Interviewer: The target is the C2 domain of human dysferlin: KRSAPTSRKLLSDKPQDFQIRVQVIEGRQLPGVNIKPVVKVTAAGQTKRTRIHKGNSPLFNETLFFNLFDSPGELFDEPIFITVVDSRSLRTDALLGEFRMDVGTIYREPRHAYLRKWL

The starting antibody Fv is: VH: QVQLVQSGAEVKKPGASVKVSCKASGYTFTNSYINWMRQAPGQGLEWMGWIHVFVGVTTYADKFQGRVTFTLDTSISTAYMELSRLRSDDTAVYYCARRLTYGRPRRALDIWGQGTLVTVSS VL: DVVMTQSPLSLPVTLGQPASISCRSSQSLLDRHGRNRLHWYLQKPGQSPQLLIYEASNRFSGVPDRFSGSGSGTDFTLKISRVEAEDVGVYYCMQNLGNRSTFGQGTKLEIK

Folding the sequences together gives this model.
């Protein structure tokens, strides 16, 4: 699971379009028996999810896109919240893991990307 | 003990520059913005801009664009504000203040430096 | 720029009586997450400003419960339920929605 936000070459202090890209690659050694993991990502006021998989080491290889229109000051503080849940239940997803990161941390990285990180 | 300690008072002539330091202690410096404000004698607070300590990106109020520069030395947890081409109406107390990138209080300037008086006179 | 307008600019108050300070912004201060980017500060005589209320209504640690903030969008109010001598000073509202911040003009609270 990782985040790959894209920003403009010239950083204006005016509101502008940004896109946060989160590529969910795989899970490894997730807890539980016969689990059906799903990764939920919340960013830019939206929650999106991967398809349902199964097993303790799922291969998701999905990219989730989040668009926002805002200034750099708001962009850097935007939280990215990642949860892994077991959707095996007929009623309530069980939390398998979670992770939080802000866009400012990603912006400092080369090419504004936090690539291939274990969470 | 979380604190911001600023450099001492300065007296400058018109046309000169001044560089005020703001040393942080008691918290993770890179987990913050440093905002700069000033207050002319008998006047209200005026926001000058901020610098994101981790990212290094700056924003300056329009009034100061082209005359002010914010820099950092993260090895000593210190932020700097340099104001050039000084005029007599730049006489003011200059403040730094932190804003945390996460945690409470959210988005507010919770710790302020003691202020630095800069006097510009011929 | 977002203009912040405070009223009154001068507020003489009798000890033990309530006080109320208004702050109005030229545009909504609600962000995409439903939070008001409006904060209140007190500058006591001879001191640096100190935070009282953040995000319109949250009292900062150590601030007495006689201080409260309310309002949303463009209209905000700071209230002091019973003014004490230590409350003397200049009160500022500040917005920091977006990339830039602005302060109100200040309200000088005095004991009469």
């Amino acid at each position: 699971k990782r985040s790959a936000p894209t920003s403009r070459k010239l950083l204006s202090d005016k509101p502008q379009d940004f896109q946060i890209r989160v590529q969910v690659i795989e899970g490894r050694q997730l807890p539980g028996v016969n689990i059906k993991p799903v990764v939920k990502v919340t960013a830019a006021g939206q929650t999106k999810r991967t398809r349902i998989h199964k097993g303790n080491s799922p291969l998701f290889n999905e990219t989730l896109f989040f668009n926002l229109f805002d200034s750099p000051g708001e962009l850097f503080d935007e939280p990215i919240f990642i949860t892994v849940v077991d959707s095996r239940s007929l009623r309530t997803d069980a939390l398998l893991g979670e992770f939080r990161m802000d866009v400012g941390t990603i912006y400092r990285e080369p090419r504004h990307a936090y690539l291939r990180k274990w969470l | 003990q979380v604190q911001l300690v600023q450099s001492g008072a300065e007296v400058k002539k018109p046309g000169a520059s001044v560089k005020v330091s703001c040393k942080a202690s008691g918290y993770t410096f890179t987990n913050s913005y440093i905002n700069w404000m000033r207050q002319a004698p008998g006047q209200g607070l005026e926001w000058m801009g901020w610098i994101h300590v981790f990212v290094g990106v700056t924003t300056y109020a329009d009034k100061f664009q082209g005359r002010v520069t914010f820099t950092l030395d993260t090895s000593i947890s210190t932020a700097y504000m340099e104001l050039s081409r000084l005029r007599s109406d730049d006489t003011a107390v200059y403040y730094c203040a932190r804003r945390l990138t996460y945690g409470r209080p959210r988005r507010a300037l919770d710790i302020w430096g003691q202020g630095t008086l800069v006097t510009v006179s011929s | 720029d977002v203009v912040m307008t405070q009223s009154p600019l001068s507020l003489p108050v009798t000890l033990g009586q309530p006080a109320s300070i208004s702050c109005r912004s030229s545009q909504s201060l609600l962000d995409r997450h439903g939070r008001n980017r409006l904060h209140w500060y007190l500058q006591k005589p001879g001191q640096s400003p100190q935070l009282l209320i953040y995000e319109a209504s949250n009292r900062f640690s150590g601030v007495p419960d006689r201080f409260s903030g309310s309002g949303s969008g463009t209209d905000f109010t700071l209230k002091i339920s019973r003014v004490e001598a230590e409350d003397v000073g200049v009160y500022y509202c500040m917005q920091n929605l977006g990339n830039r911040s602005t302060f109100g003009q200040g309200t000088k609270l005095e004991i009469k």

Designer: All structures and binding effects here are predicted, not measured.

Interviewer: Numbering each chain sequentially, with H: for heavy, L: for light and no prefix for the target, what does L:Arg37Asn do?

Designer: The arginine forms a salt bridge with Glu74. Replacing it is predicted to weaken binding, so the starting design stays. The model finds no reliable pose, probably because neutral asparagine lacks the charge and reach for that bridge.

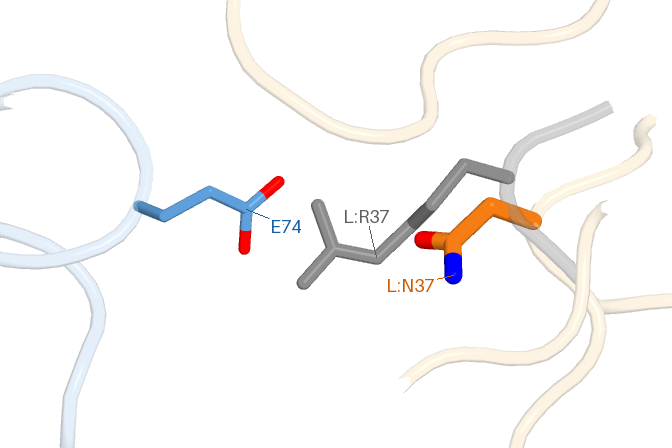
L:Arg37Asn beside Glu74, with the old side chain gray, the new one orange and the target blue. Only one of the repeated predictions is pictured each time, with dashes for its possible hydrogen bonds; the discussion ignores those that don't recur across predictions.

Interviewer: What about H:Val57Phe?

Designer: This CDR-H2 valine rests against Leu11 and Phe76. The modelled interface improves, making this the best design so far. Phenylalanine keeps both contacts and adds Asp13 and Pro72, suggesting that its ring covers this largely hydrophobic patch more fully.

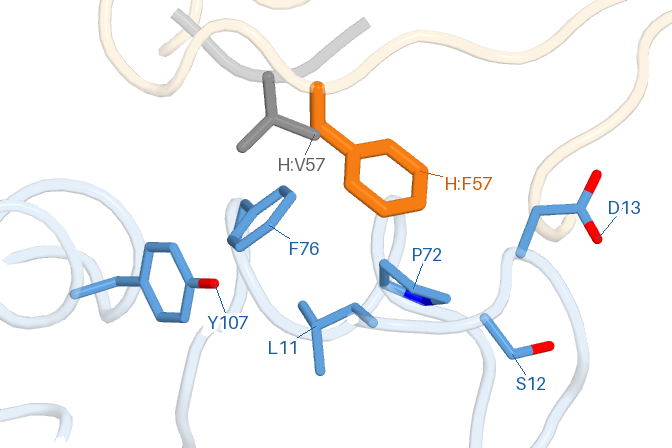
H:Val57Phe among Leu11, Asp13, Pro72 and Phe76.

Interviewer: And adding H:Tyr33Lys, H:His52Arg and L:His33Lys?

Designer: The tyrosine hydrogen-bonds to Asp77 and the Gly73 backbone, H:His52 touches Phe76, and L:His33 hydrogen-bonds to Glu78. This design is far less likely to bind, by the model, and is dropped. Without a dependable pose, contacts cannot explain why.

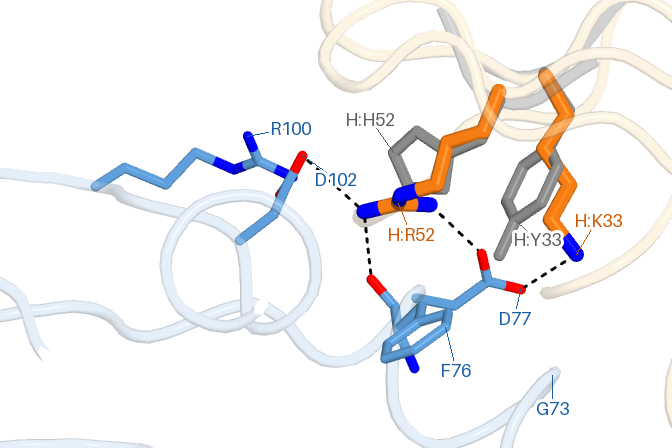
H:His52Arg and H:Tyr33Lys near Gly73, Phe76 and Asp77, with the old binder laid onto the new pose.

Interviewer: How do H:Arg99Thr and L:Arg32Asn fare?

Designer: H:Arg99 pairs with Asp77, while L:Arg32 pairs with Asp70 and Glu78 and lies against Ala44 and Leu68. The mutations are predicted to be very harmful together, and neither is kept. No convincing pose emerges. Removing two positive charges from an acidic interface is the likely cause.

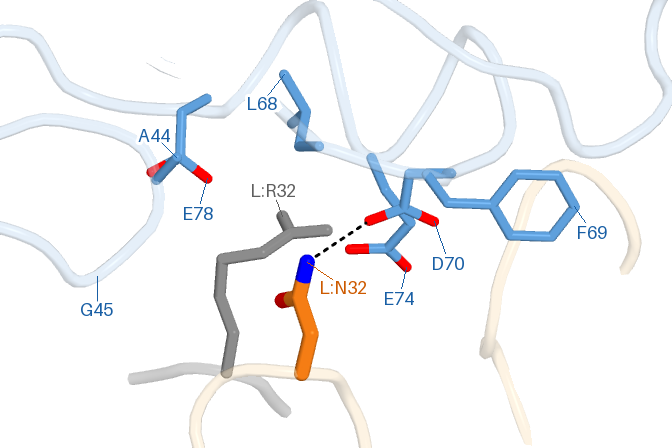
L:Arg32Asn near Ala44, Leu68, Asp70 and Glu78.

Interviewer: What happens with L:Asn99Thr?

Designer: This CDR-L3 asparagine hydrogen-bonds to Ser71 and the backbones of Asp13 and Gly73. The modelled interface deteriorates, so asparagine stays. Threonine keeps the Ser71 and Gly73 bonds but merely touches Asp13. Elsewhere, H:Tyr33 and H:Trp50 lose their Gly73 contacts, so the branched side chain may shift the overall fit.

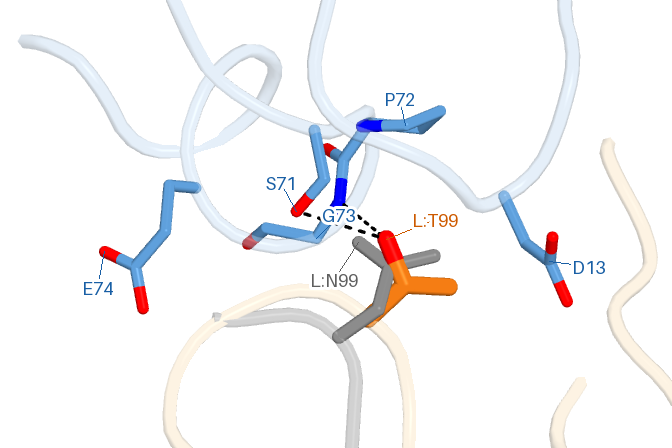
L:Asn99Thr beside Asp13, Ser71 and Gly73.

Interviewer: What about combining H:Tyr33Lys, L:His33Tyr and L:Asn99Gly?

Designer: The old residues bond, respectively, to Gly73 and Asp77, to Glu78, and to Asp13, Ser71 and Gly73. The combination is predicted to strengthen binding, and all three carry forward. H:Lys33 keeps the Gly73 bond and forms a salt bridge with Asp77. L:Tyr33 holds Glu78 while reaching Ala44 and Gly45, and L:Gly99 only grazes the target. The added contacts may help, but no single mutation can take the credit.

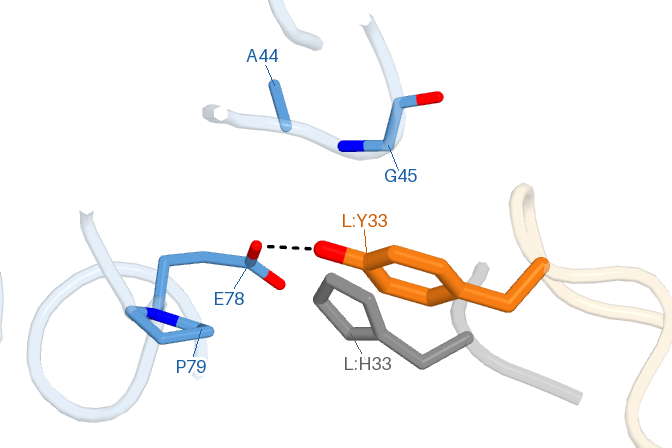
L:His33Tyr beside Ala44, Gly45 and Glu78.

Interviewer: And H:His52Thr with H:Arg107Asn?

Designer: The histidine now touches Phe76 and bonds to Asp77, and the arginine pairs with Glu74. The changes are predicted to be harmless but bring no gain, so they are not adopted. Threonine only brushes Gly73 and Phe76, and asparagine makes no lasting contact. New hydrogen bonds, H:Tyr60 to Asp13 and H:Tyr102 to Asp102, may compensate.

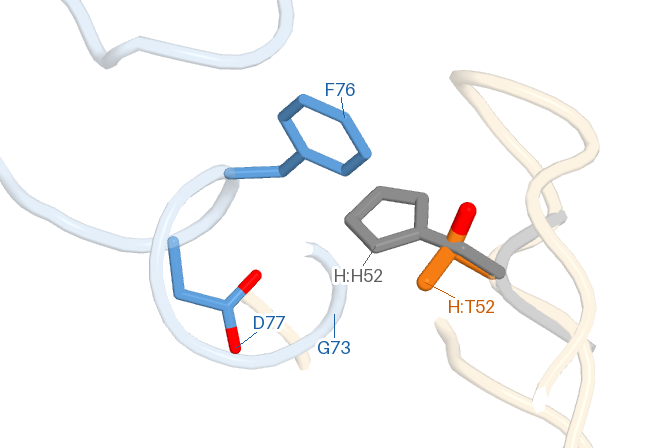
H:His52Thr near Gly73, Phe76 and Asp77.

Interviewer: What do H:Lys33Gly and L:Tyr33His do?

Designer: The lysine holds Gly73 and Asp77, and the tyrosine contacts Ala44, Gly45 and Glu78. The modelled interface improves slightly, and this becomes the best design so far. Glycine has no stable contact, the restored histidine keeps just the Glu78 bond, and H:Thr101 gains a hydrogen bond to Asp77. The contacts hardly explain the gain, but the two replaced side chains appear dispensable.

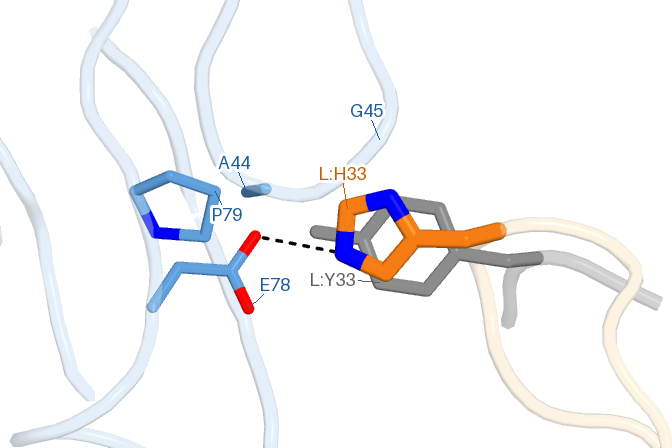
L:Tyr33His beside Ala44, Gly45 and Glu78.

Interviewer: How about H:Phe57Tyr, H:Tyr102Arg and L:Phe60Ala?

Designer: H:Phe57 covers Leu11, Asp13, Pro72 and Phe76, H:Tyr102 leans on the target's Arg100, and L:Phe60 has no regular target partner. Predicted binding is essentially unchanged, so none is kept. H:Tyr57 adds hydrogen bonds to the Ser12 and Asp13 backbones. H:Arg102 pairs with Asp102 but sits near the positive Arg100, so gains and costs may cancel.

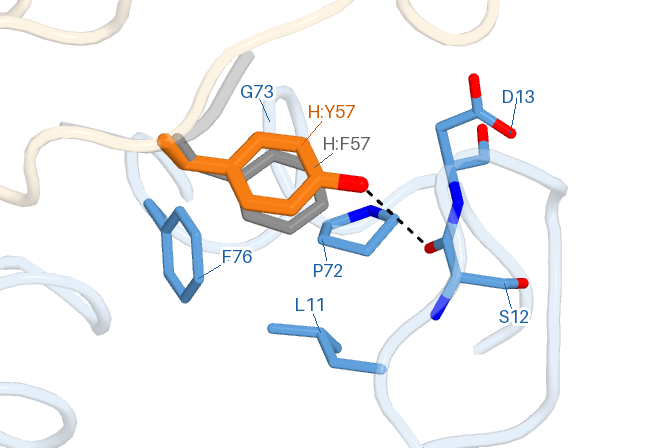
H:Phe57Tyr among Leu11, Ser12, Asp13, Pro72 and Phe76.

Interviewer: And L:His33Lys alone?

Designer: The histidine hydrogen-bonds to Glu78. Lysine is predicted to be harmful and is rejected. It makes a salt bridge with Glu78, but H:Arg99 and H:Thr101 lose their bonds to Asp77. The local gain seems to cost more elsewhere.

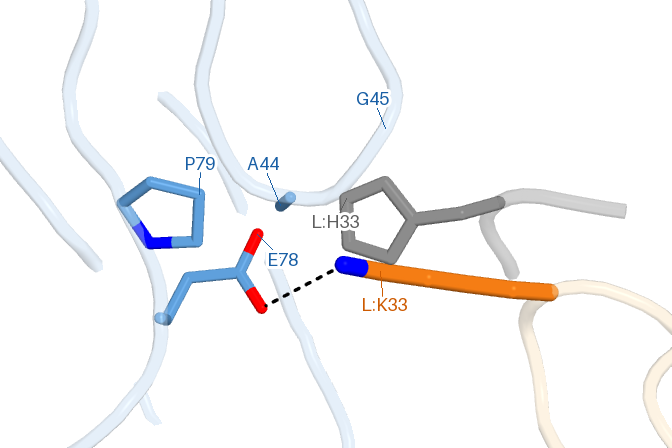
L:His33Lys beside Ala44, Gly45 and Glu78.

Interviewer: What follows from H:Phe54Thr with H:Arg99Lys?

Designer: The phenylalanine lies across Gly104, Thr105 and Arg108, and the arginine now bridges both Glu74 and Asp77. By the model, this design is less likely to bind, and it is set aside. Threonine touches only Arg108, and lysine reaches only Asp77. Either the lost packing or the lost bridge could be responsible.

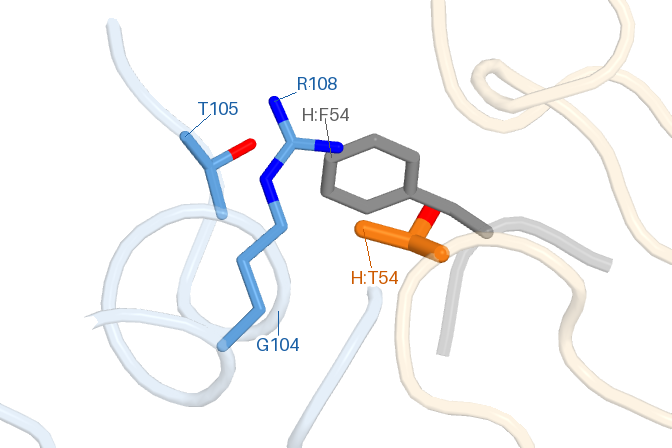
H:Phe54Thr near Gly104, Thr105 and Arg108.

Interviewer: What about L:Arg32Lys?

Designer: The arginine bridges Asp70 and Glu78 and touches Ala44 and Leu68. The swap is predicted to weaken binding, so arginine remains. Lysine preserves both bridges but loses Leu68, suggesting that arginine's broad, flat tip matters alongside its charge.

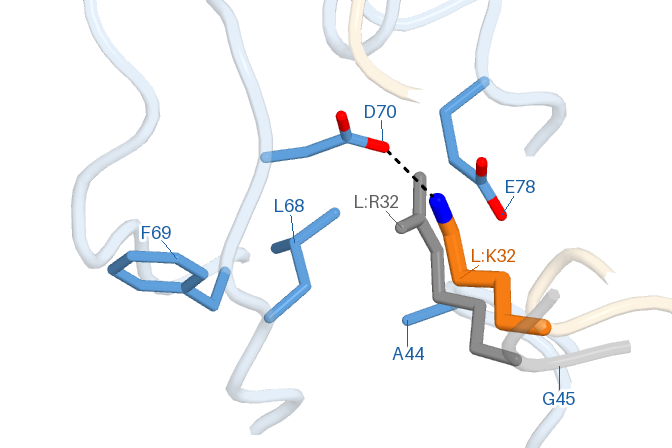
L:Arg32Lys among Ala44, Leu68, Asp70 and Glu78.

Interviewer: And H:Phe57Tyr paired with L:Arg32His?

Designer: The phenylalanine sits on the Leu11 and Phe76 patch, and the arginine has the contacts just described. The modelled interface deteriorates, and both mutations are discarded. Tyrosine again bonds to Ser12 and Asp13 but leaves Leu11. Histidine keeps the packing but trades both salt bridges for a hydrogen bond to Glu78. That lost charge is a plausible cause, though this design does not isolate it.

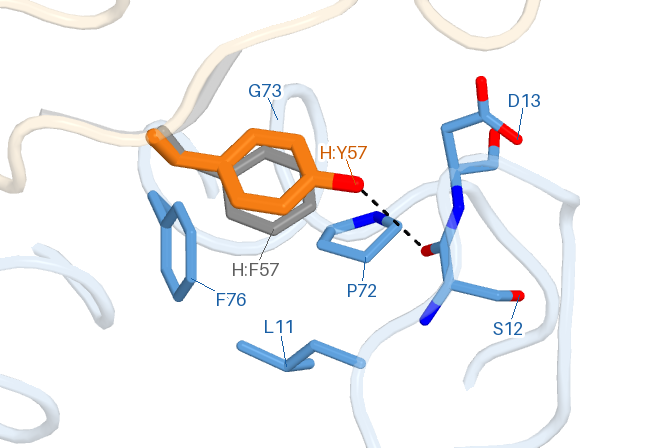
H:Phe57Tyr near Leu11, Ser12, Asp13, Pro72 and Phe76.

Interviewer: How do H:Thr59Arg and L:Arg37Thr fare?

Designer: The threonine touches Asp13, and the arginine pairs with Glu74. Together the mutations are predicted to weaken binding greatly, and neither carries forward. The pose is too uncertain to read. Losing the Glu74 bridge would fit the L:Arg37Asn result, although H:Arg59 may contribute.

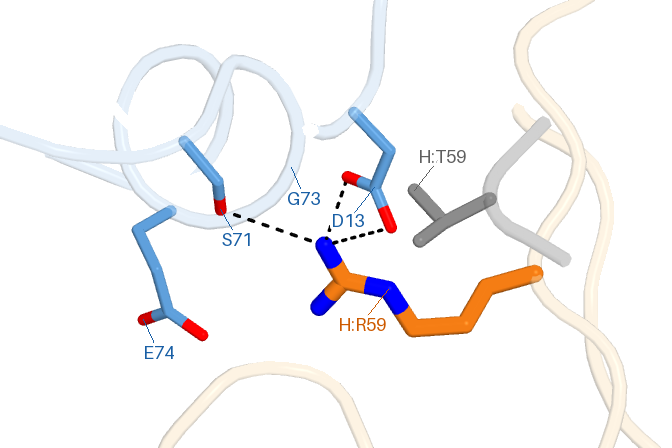
H:Thr59Arg near Asp13, Ser71, Gly73 and Glu74.

Interviewer: Which design is best overall?

Designer: The one carrying H:Tyr33Gly, H:Val57Phe and L:Asn99Gly. By the model, it is far more likely to bind than the start, with moderate confidence in its interface. Its sequence is: VH: QVQLVQSGAEVKKPGASVKVSCKASGYTFTNSGINWMRQAPGQGLEWMGWIHVFVGFTTYADKFQGRVTFTLDTSISTAYMELSRLRSDDTAVYYCARRLTYGRPRRALDIWGQGTLVTVSS VL: DVVMTQSPLSLPVTLGQPASISCRSSQSLLDRHGRNRLHWYLQKPGQSPQLLIYEASNRFSGVPDRFSGSGSGTDFTLKISRVEAEDVGVYYCMQNLGGRSTFGQGTKLEIK

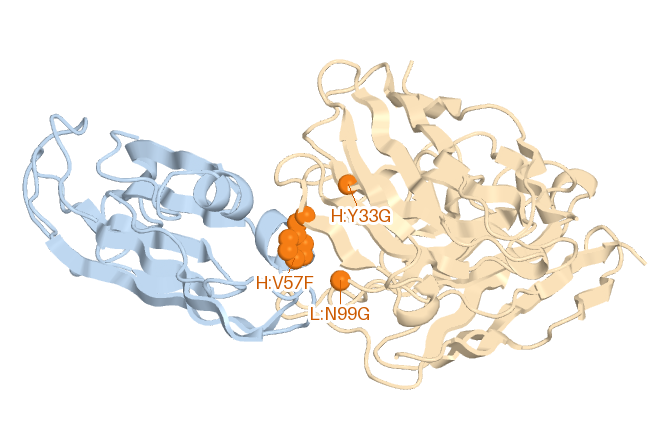
The final complex, with the target pale blue, the binder pale orange and side chains that differ from the start as orange spheres.

Interviewer: What does this target want from a binder?

Designer: The predictions favor arginines facing its acidic stretch: L:Arg32 at Asp70 and Glu78, L:Arg37 at Glu74, and H:Arg99 at Glu74 and Asp77. They also favor aromatic rings in CDR-H2, with H:Phe57 over Leu11, Pro72 and Phe76, and H:Phe54 against Gly104, Thr105 and Arg108. The evidence for H:Arg99 and H:Phe54 comes only from combined mutations. H:33 and L:99 can both be glycine in this setting.

They argue against shortening or neutralizing those arginines, and against threonine at L:99. Positive charge alone is not enough: lysine at L:32 or L:33 makes salt bridges, yet is predicted to weaken binding.